# Editing a minibinder against a PadR family regulator

The surface covered by this binder lay on a DNA-binding transcriptional regulator of the PadR family. Much of it was helical, running from a glutamate and a glycine, past threonines, a tyrosine and a leucine, to an arginine and a lysine. Beside that stretch lay more tyrosines and a proline-containing loop leading into a positively charged strand.

The target sequence: MDDLTEMLKGTLEGCVLEVISSEETYGYAITRRLNELGFADVVEGTVYTILLRLEKNGLVQVTKRPSEKGPPRKFYALNDAGREELAAFWAKWEYITARIDKLREGGR

The starting design, an 88-residue minibinder: MSLAEFKRIFRKEFDKFLDTVDDVEDEDFVTNFIDYLKKKRGQAFINFFVDNDLADFFDALKKEAREEARRSGGGGRGRARSRSRARQ

Folding the sequences together gives this model.
Amino acid sequence: MDDLTEMLKGTLEGCVLEVISSEETYGYAITRRLNELGFADVVEGTVYTILLRLEKNGLVQVTKRPSEKGPPRKFYALNDAGREELAAFWAKWEYITARIDKLREGGR
Amino acid sequence: MSLAEFKRIFRKEFDKFLDTVDDVEDEDFVTNFIDYLKKKRGQAFINFFVDNDLADFFDALKKEAREEARRSGGGGRGRARSRSRARQ
């Protein structure tokens, strides 16, 4: 039960890792992508807090790219540790959802 | 540093930064604020923000700034009038 609660608290972080895994991107674009997928209540502050945490924990690489007409933009990509964390997230998610499904089926 | 003391400082810096921007809806607003904050207060301050899971607090500040900008006719919050009651 505690693991389920922790999983739910960490679900958005896993979603952010998944978005980054497909291609290098930046915080606004990540937020838009999540909103488009139906996470309509996800806002930039929450996404950037997750990104800062990922950076602090060594799960992402950050590159600033110059812009001719604006300030440099921070781009994020998963490193090897980040890819391992994403794999661990999906494994936990699949395990939890399978167990919840068994409960719904009558707990055999 | 206490959480209340941190929030006061964070809000103060947010209001200062807000006075320098034309558009609170700029897609780089958040990243530019975080860069500003890191330069002003250092990495340890950013780590405190992350370690204490203050995303909801930050989102509330940005929401307030967005609503204030709409009431002011859609301009940036760089106007002096916003400094007195914009932050709670």

All the structures were predicted by computer, and every outcome was calculated from the modelled interface rather than measured. Each mutant was made from the best design so far, the current lead, and compared with it.

1. Changing binder lysine 62 to tyrosine, in helix 4, increased predicted affinity. Lys62 had formed a salt bridge with target Glu44, whereas the tyrosine only grazed that residue. The contacts did not explain the gain, though they suggested that this charge pair was dispensable. The mutant became the current lead.

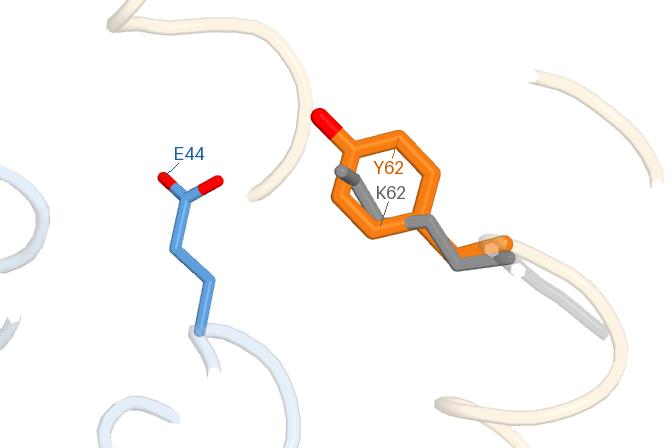
Lysine 62 to tyrosine beside target Glu44, with the old side chain in gray, the new one in orange and the target in blue. Only one of the repeated predictions is pictured each time, with dashes for its possible hydrogen bonds; the text follows the consensus of the predictions, so the two can differ.

2. Glutamate 27 to glutamine, in a binder loop, left predicted affinity about the same. The neutral amide kept the hydrogen bond to target Tyr26 and the contact with Tyr28, but gave up the salt bridge to Arg73. Elsewhere, binder Asp53 lost its salt bridge to target Arg53, while binder Lys38 no longer sat near the like charge of target Lys74, so losses and relief may have balanced. The edit was not kept.

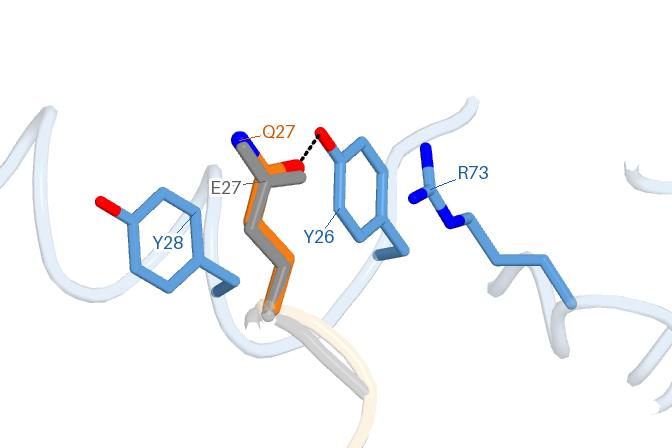
Glutamate 27 to glutamine, with target Tyr26, Tyr28 and Arg73.

3. Valine 30 to histidine in helix 2, together with aspartate 59 to asparagine in helix 4, was predicted to improve binding greatly. His30 lay against target Glu44 and Tyr48, as the valine had. Asn59 still touched target Val43 and Gly45 and hydrogen-bonded to the side chain and backbone of Thr46, although the bond to the Gly45 backbone was lost. Removing a negative charge near target Glu44 may have helped, as may the larger ring at position 30, but neither edit was tested alone. Both were carried forward.

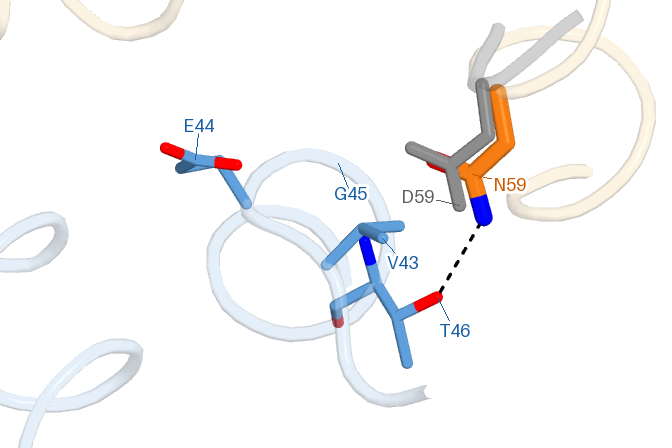
Aspartate 59 to asparagine, with target Val43, Glu44, Gly45 and Thr46.

4. Phenylalanine 58 to leucine, in helix 4, was predicted to be tolerated, with no clear gain. The ring had rested on target Gly45, where the lack of a side chain leaves the backbone accessible, and the smaller leucine scarcely reached it. Binder Lys38 again ceased to lie near target Lys74. The current lead kept Phe58.

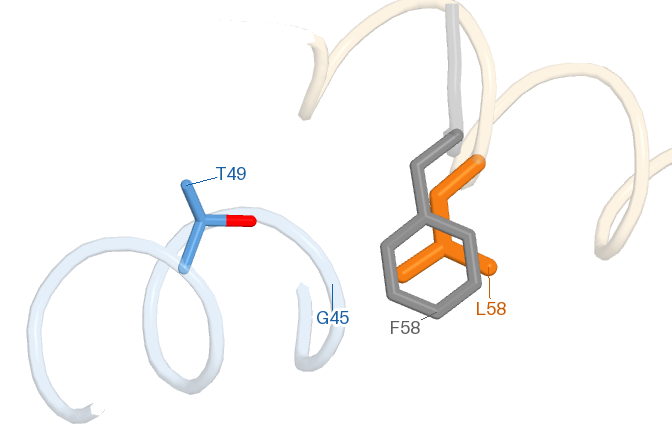
Phenylalanine 58 to leucine, near target Gly45 and Thr49.

5. With glutamate 27 to leucine in the loop and alanine 55 to glutamate in helix 4, predicted affinity decreased sharply. Leu27 still touched target Tyr28 but could neither hydrogen-bond to Tyr26 nor pair with Arg73. Glu55 kept the alanine's contact with target Thr49. Since glutamine at position 27 had shed the salt bridge at little cost, the likelier causes were the missing hydrogen bond, a bulky charged group at position 55, or both. Neither edit was retained.

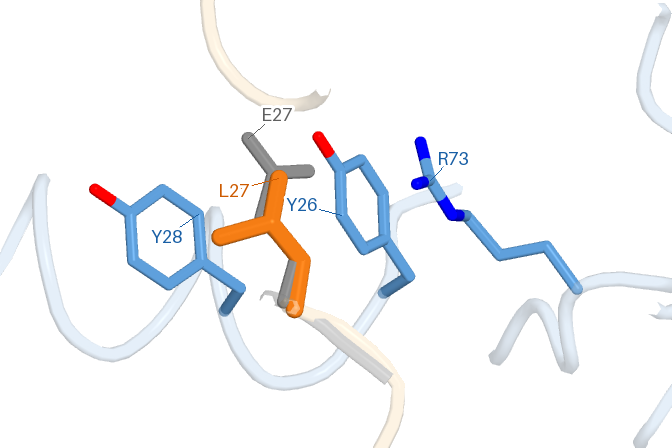
Glutamate 27 to leucine, with target Tyr26, Tyr28 and Arg73.

6. Phenylalanine 49 to serine, in helix 3, came out behind in the prediction. The ring had covered target Thr49 and Leu52, while serine made no lasting contact. Binder Asn59 gained a hydrogen bond to the backbone of target Gly45, but this apparently could not make up for the uncovered nonpolar surface. Phe49 stayed.

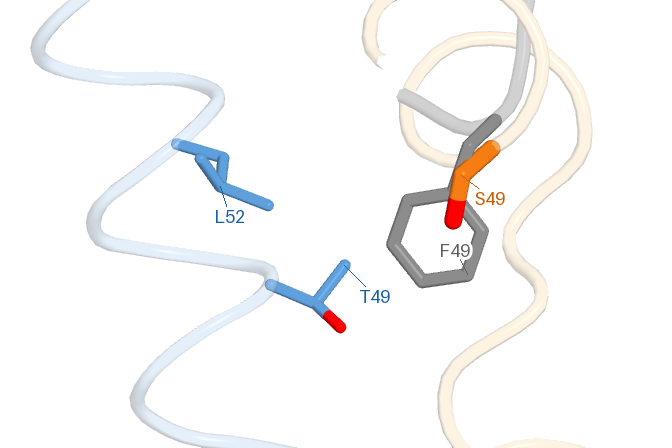
Phenylalanine 49 to serine, with target Thr49 and Leu52.

7. Aspartate 15 to asparagine, in helix 1, made no real difference to predicted binding. Neither side chain engaged the target consistently, so removing this charge presumably had little bearing on the interface. The current lead was unchanged.

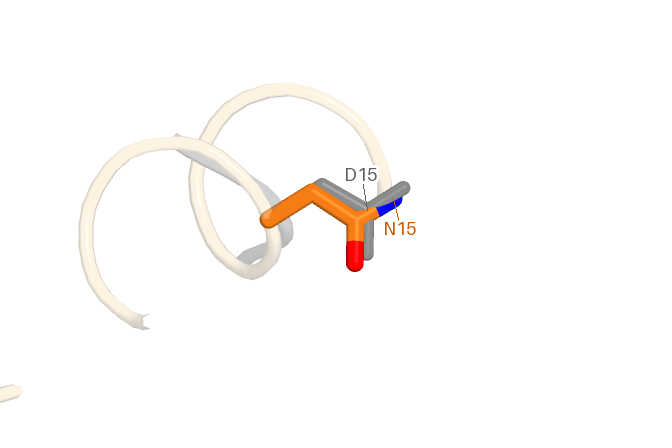
Aspartate 15 to asparagine, with no target residue near enough to be drawn.

8. Phenylalanine 58 to isoleucine came out roughly level in the prediction. The branched side chain preserved the contact with target Gly45. Elsewhere, binder Val50 reached target Lys56, and binder Thr31 lost touch with target Tyr48. Along with the leucine mutant, this suggested that position 58 did not require an aromatic ring. The edit was set aside.

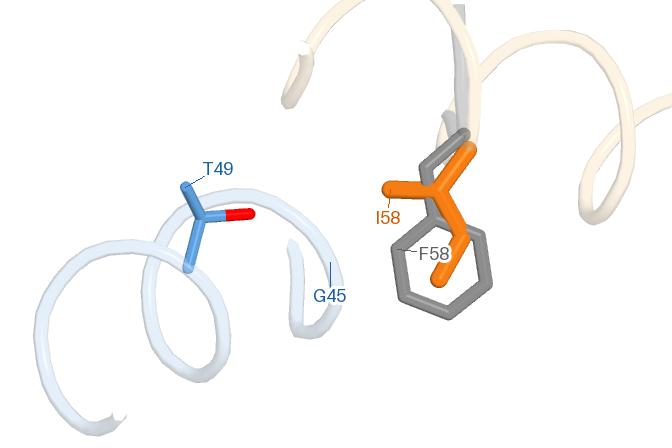
Phenylalanine 58 to isoleucine, near target Gly45 and Thr49.

9. Threonine 31 to glutamine, in helix 2, was predicted to be advantageous. Threonine had touched only target Tyr48. Glutamine also lay along target Arg73 and Lys74 and hydrogen-bonded to the backbone of Pro72 and Lys74, while binder Ile34 gained contact with target Tyr48. An amide can both donate and accept hydrogen bonds, which probably suited the backbone where the target's loop became a strand. This mutant took over as the current lead.

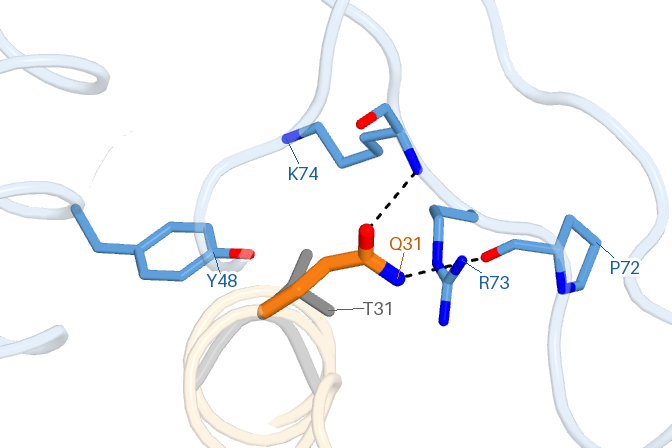
Threonine 31 to glutamine, with target Tyr48, Pro72, Arg73 and Lys74.

10. Histidine 30 to phenylalanine, paired with glutamine 31 to methionine, was predicted to impair binding severely. Phe30 kept target Tyr48 but exchanged Glu44 for Leu52. Met31 touched target Tyr48 and Lys74 without the glutamine's backbone hydrogen bonds. The disturbance spread: binder Ile34 and Ile46 lost contact with target Tyr48 and Leu52 respectively, and binder Asn59 lost its bond to the target's Thr46 backbone. This part of helix 2 seemed to need some polarity, though the two effects could not be separated. Both edits were dropped.

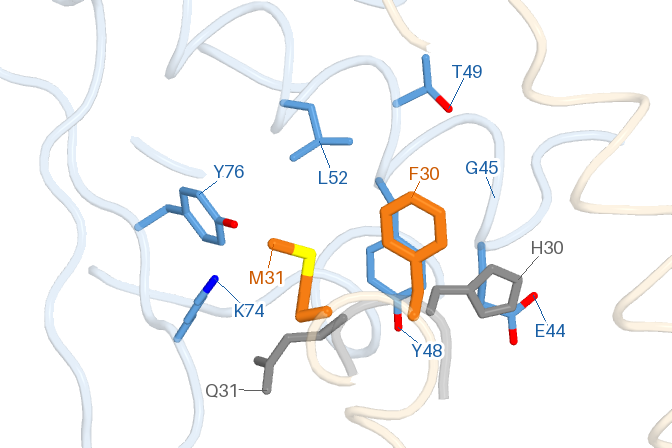
Histidine 30 to phenylalanine and glutamine 31 to methionine, among target residues including Glu44, Tyr48, Leu52 and Lys74.

11. Predicted affinity hardly moved with aspartate 35 to glycine in helix 2 and alanine 55 to serine in helix 4. In the current lead, Asp35 formed a salt bridge with target Lys74, which glycine removed. Ser55 sat against target Thr49 just as alanine had. Unless the edits offset each other, the bridge mattered little and a small polar residue fitted at position 55. Neither was adopted.

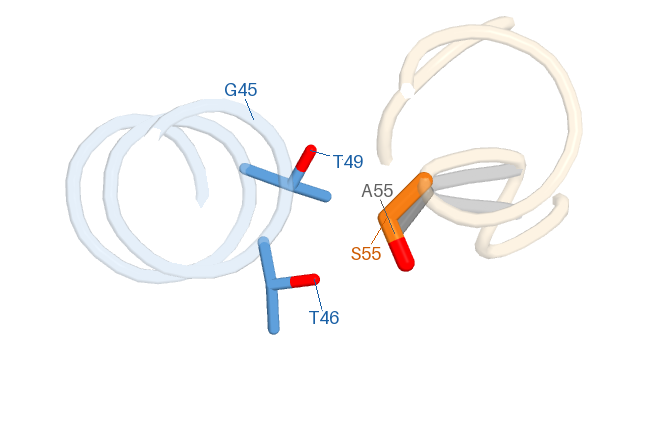
Alanine 55 to serine, with target Gly45, Thr46 and Thr49.

12. Isoleucine 34 to leucine in helix 2, with aspartate 51 to glutamate in helix 3, was about neutral in the prediction. Leu34 still met target Tyr48 and Leu52, and the longer Glu51 kept the salt bridge to target Lys56 while also leaning against it. Both edits preserved the original chemistry, which probably explained the result. The current lead stood.

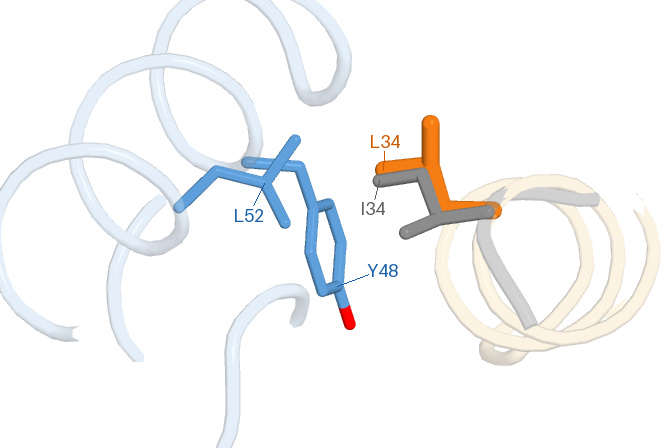
Isoleucine 34 to leucine, with target Tyr48 and Leu52.

13. Aspartate 28 to glutamate in the loop, combined with glutamine 31 to tyrosine, decreased predicted affinity. Glu28 maintained the salt bridge to target Arg73. Tyr31 still bonded to the backbone of target Pro72, but lost the bond to the Lys74 backbone and the contact with Arg73. Also gone were binder Glu27's hydrogen bond to target Tyr26 and binder Asp35's salt bridge to target Lys74. Either the bulky ring or the longer acid could have unsettled this polar network, and neither was kept.

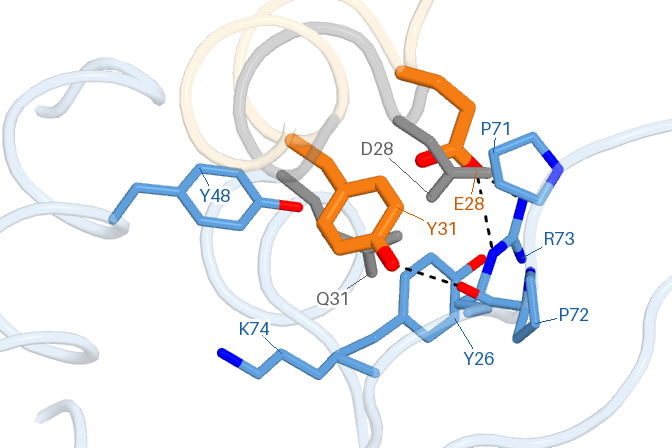
Aspartate 28 to glutamate and glutamine 31 to tyrosine, with target Tyr26, Tyr48 and Pro71 through Lys74.

14. Glutamine 31 to tyrosine, this time with asparagine 59 to tyrosine, came out far behind in the prediction. Tyr31 spread over target Tyr48 and Pro71 through Lys74, yet again lacked the Lys74 backbone bond. Tyr59 touched only target Val43, forfeiting Gly45 and the hydrogen bonds to Thr46. Binder Ala55 gained contact with target Thr46, but binder Ile34 and Asp35 parted from target Tyr48 and Lys74 respectively. The steeper fall than in the previous mutant hinted at a cost at position 59, without isolating it. The pair was discarded.

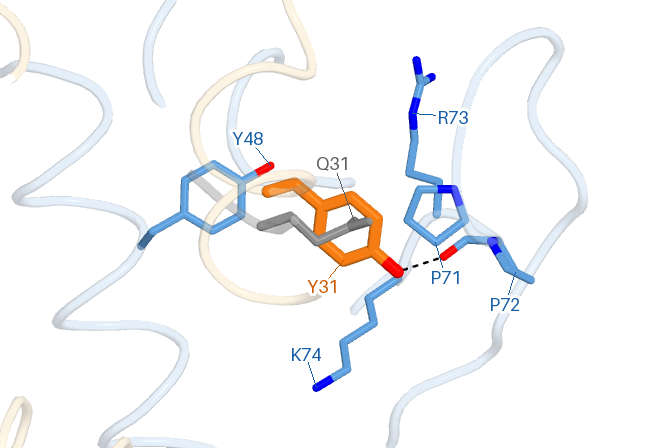
Glutamine 31 to tyrosine, with target Tyr48, Pro71, Pro72, Arg73 and Lys74.

15. Asparagine 32 to isoleucine, in helix 2, left predicted binding essentially unchanged. In the current lead the asparagine only brushed target Pro71, and isoleucine settled more fully against it. Extra nonpolar contact with this loop appeared to be worth little, and Asn32 remained.

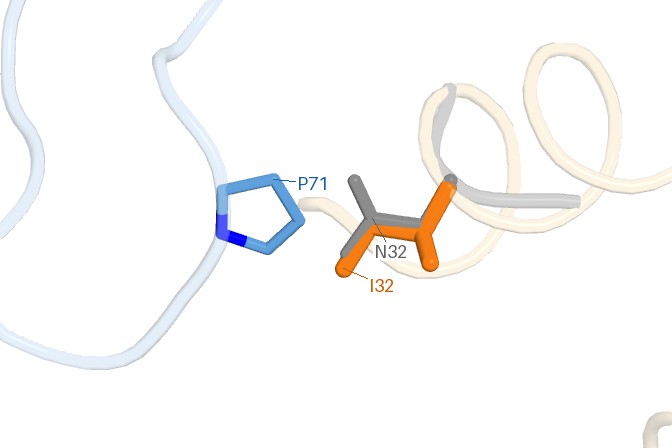
Asparagine 32 to isoleucine, beside target Pro71.

16. Glutamine 31 to aspartate was predicted to be tolerated, about even with the current lead. Asp31 touched target Tyr48 and Lys74 and kept the Lys74 backbone hydrogen bond, though it lost Pro72 and Arg73. Binder Asp35 also lost its salt bridge to target Lys74. Glutamine and aspartate shared the Lys74 backbone bond that threonine, methionine and tyrosine lacked, so that bond may have been what counted here. Gln31 was retained.

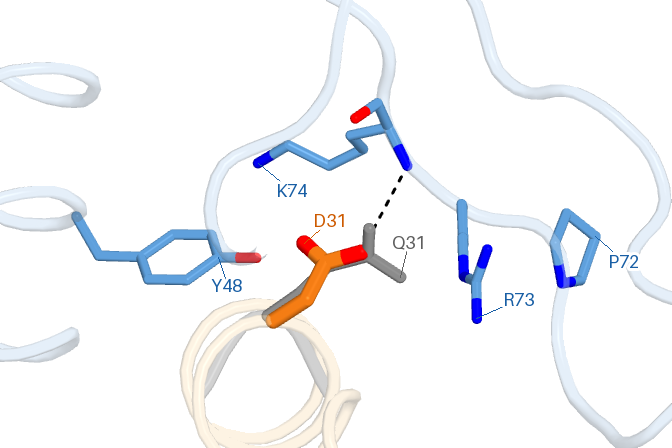
Glutamine 31 to aspartate, with target Tyr48, Pro72, Arg73 and Lys74.

The best design overall was mutant 9, which carried valine 30 to histidine, threonine 31 to glutamine, aspartate 59 to asparagine and lysine 62 to tyrosine. It came out far ahead of the start in the prediction, with a confidently modelled interface.

Its sequence: MSLAEFKRIFRKEFDKFLDTVDDVEDEDFHQNFIDYLKKKRGQAFINFFVDNDLADFFNALYKEAREEARRSGGGGRGRARSRSRARQ

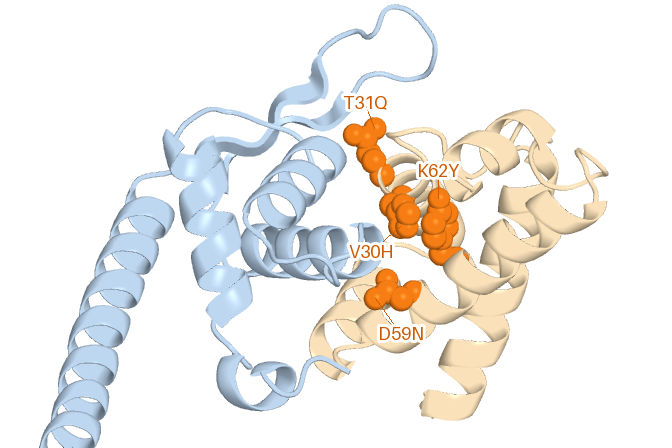
The whole final complex, with the target in pale blue, the binder in pale orange and the side chains that differ from the start as orange spheres.

Against this target, the predictions favored a nonpolar center flanked by hydrogen bonds. In the center, binder Ile34, Ile46, Phe49 and Val50 gathered around target Leu52, with a large hydrophobic side chain preferred at position 49. On one flank, binder position 31 did best with glutamine or aspartate bonding to the target's Lys74 backbone, and position 27 with glutamate or glutamine reaching target Tyr26. On the other, the favored combination placed binder Asn59 at target Thr46 and binder His30 against target Glu44 and Tyr48, with tyrosine preferred to lysine at position 62.

Binder position 55 accepted the small alanine or serine, and positions 34 and 58 allowed hydrophobic substitutes. Acidic binder residues faced target Arg53, Lys56, Arg73 and Lys74, though several of those salt bridges appeared dispensable. The predictions argued against serine at position 49, and against the combinations that made positions 30 and 31 nonpolar, put tyrosine at 31 or 59, or joined leucine at 27 with glutamate at 55.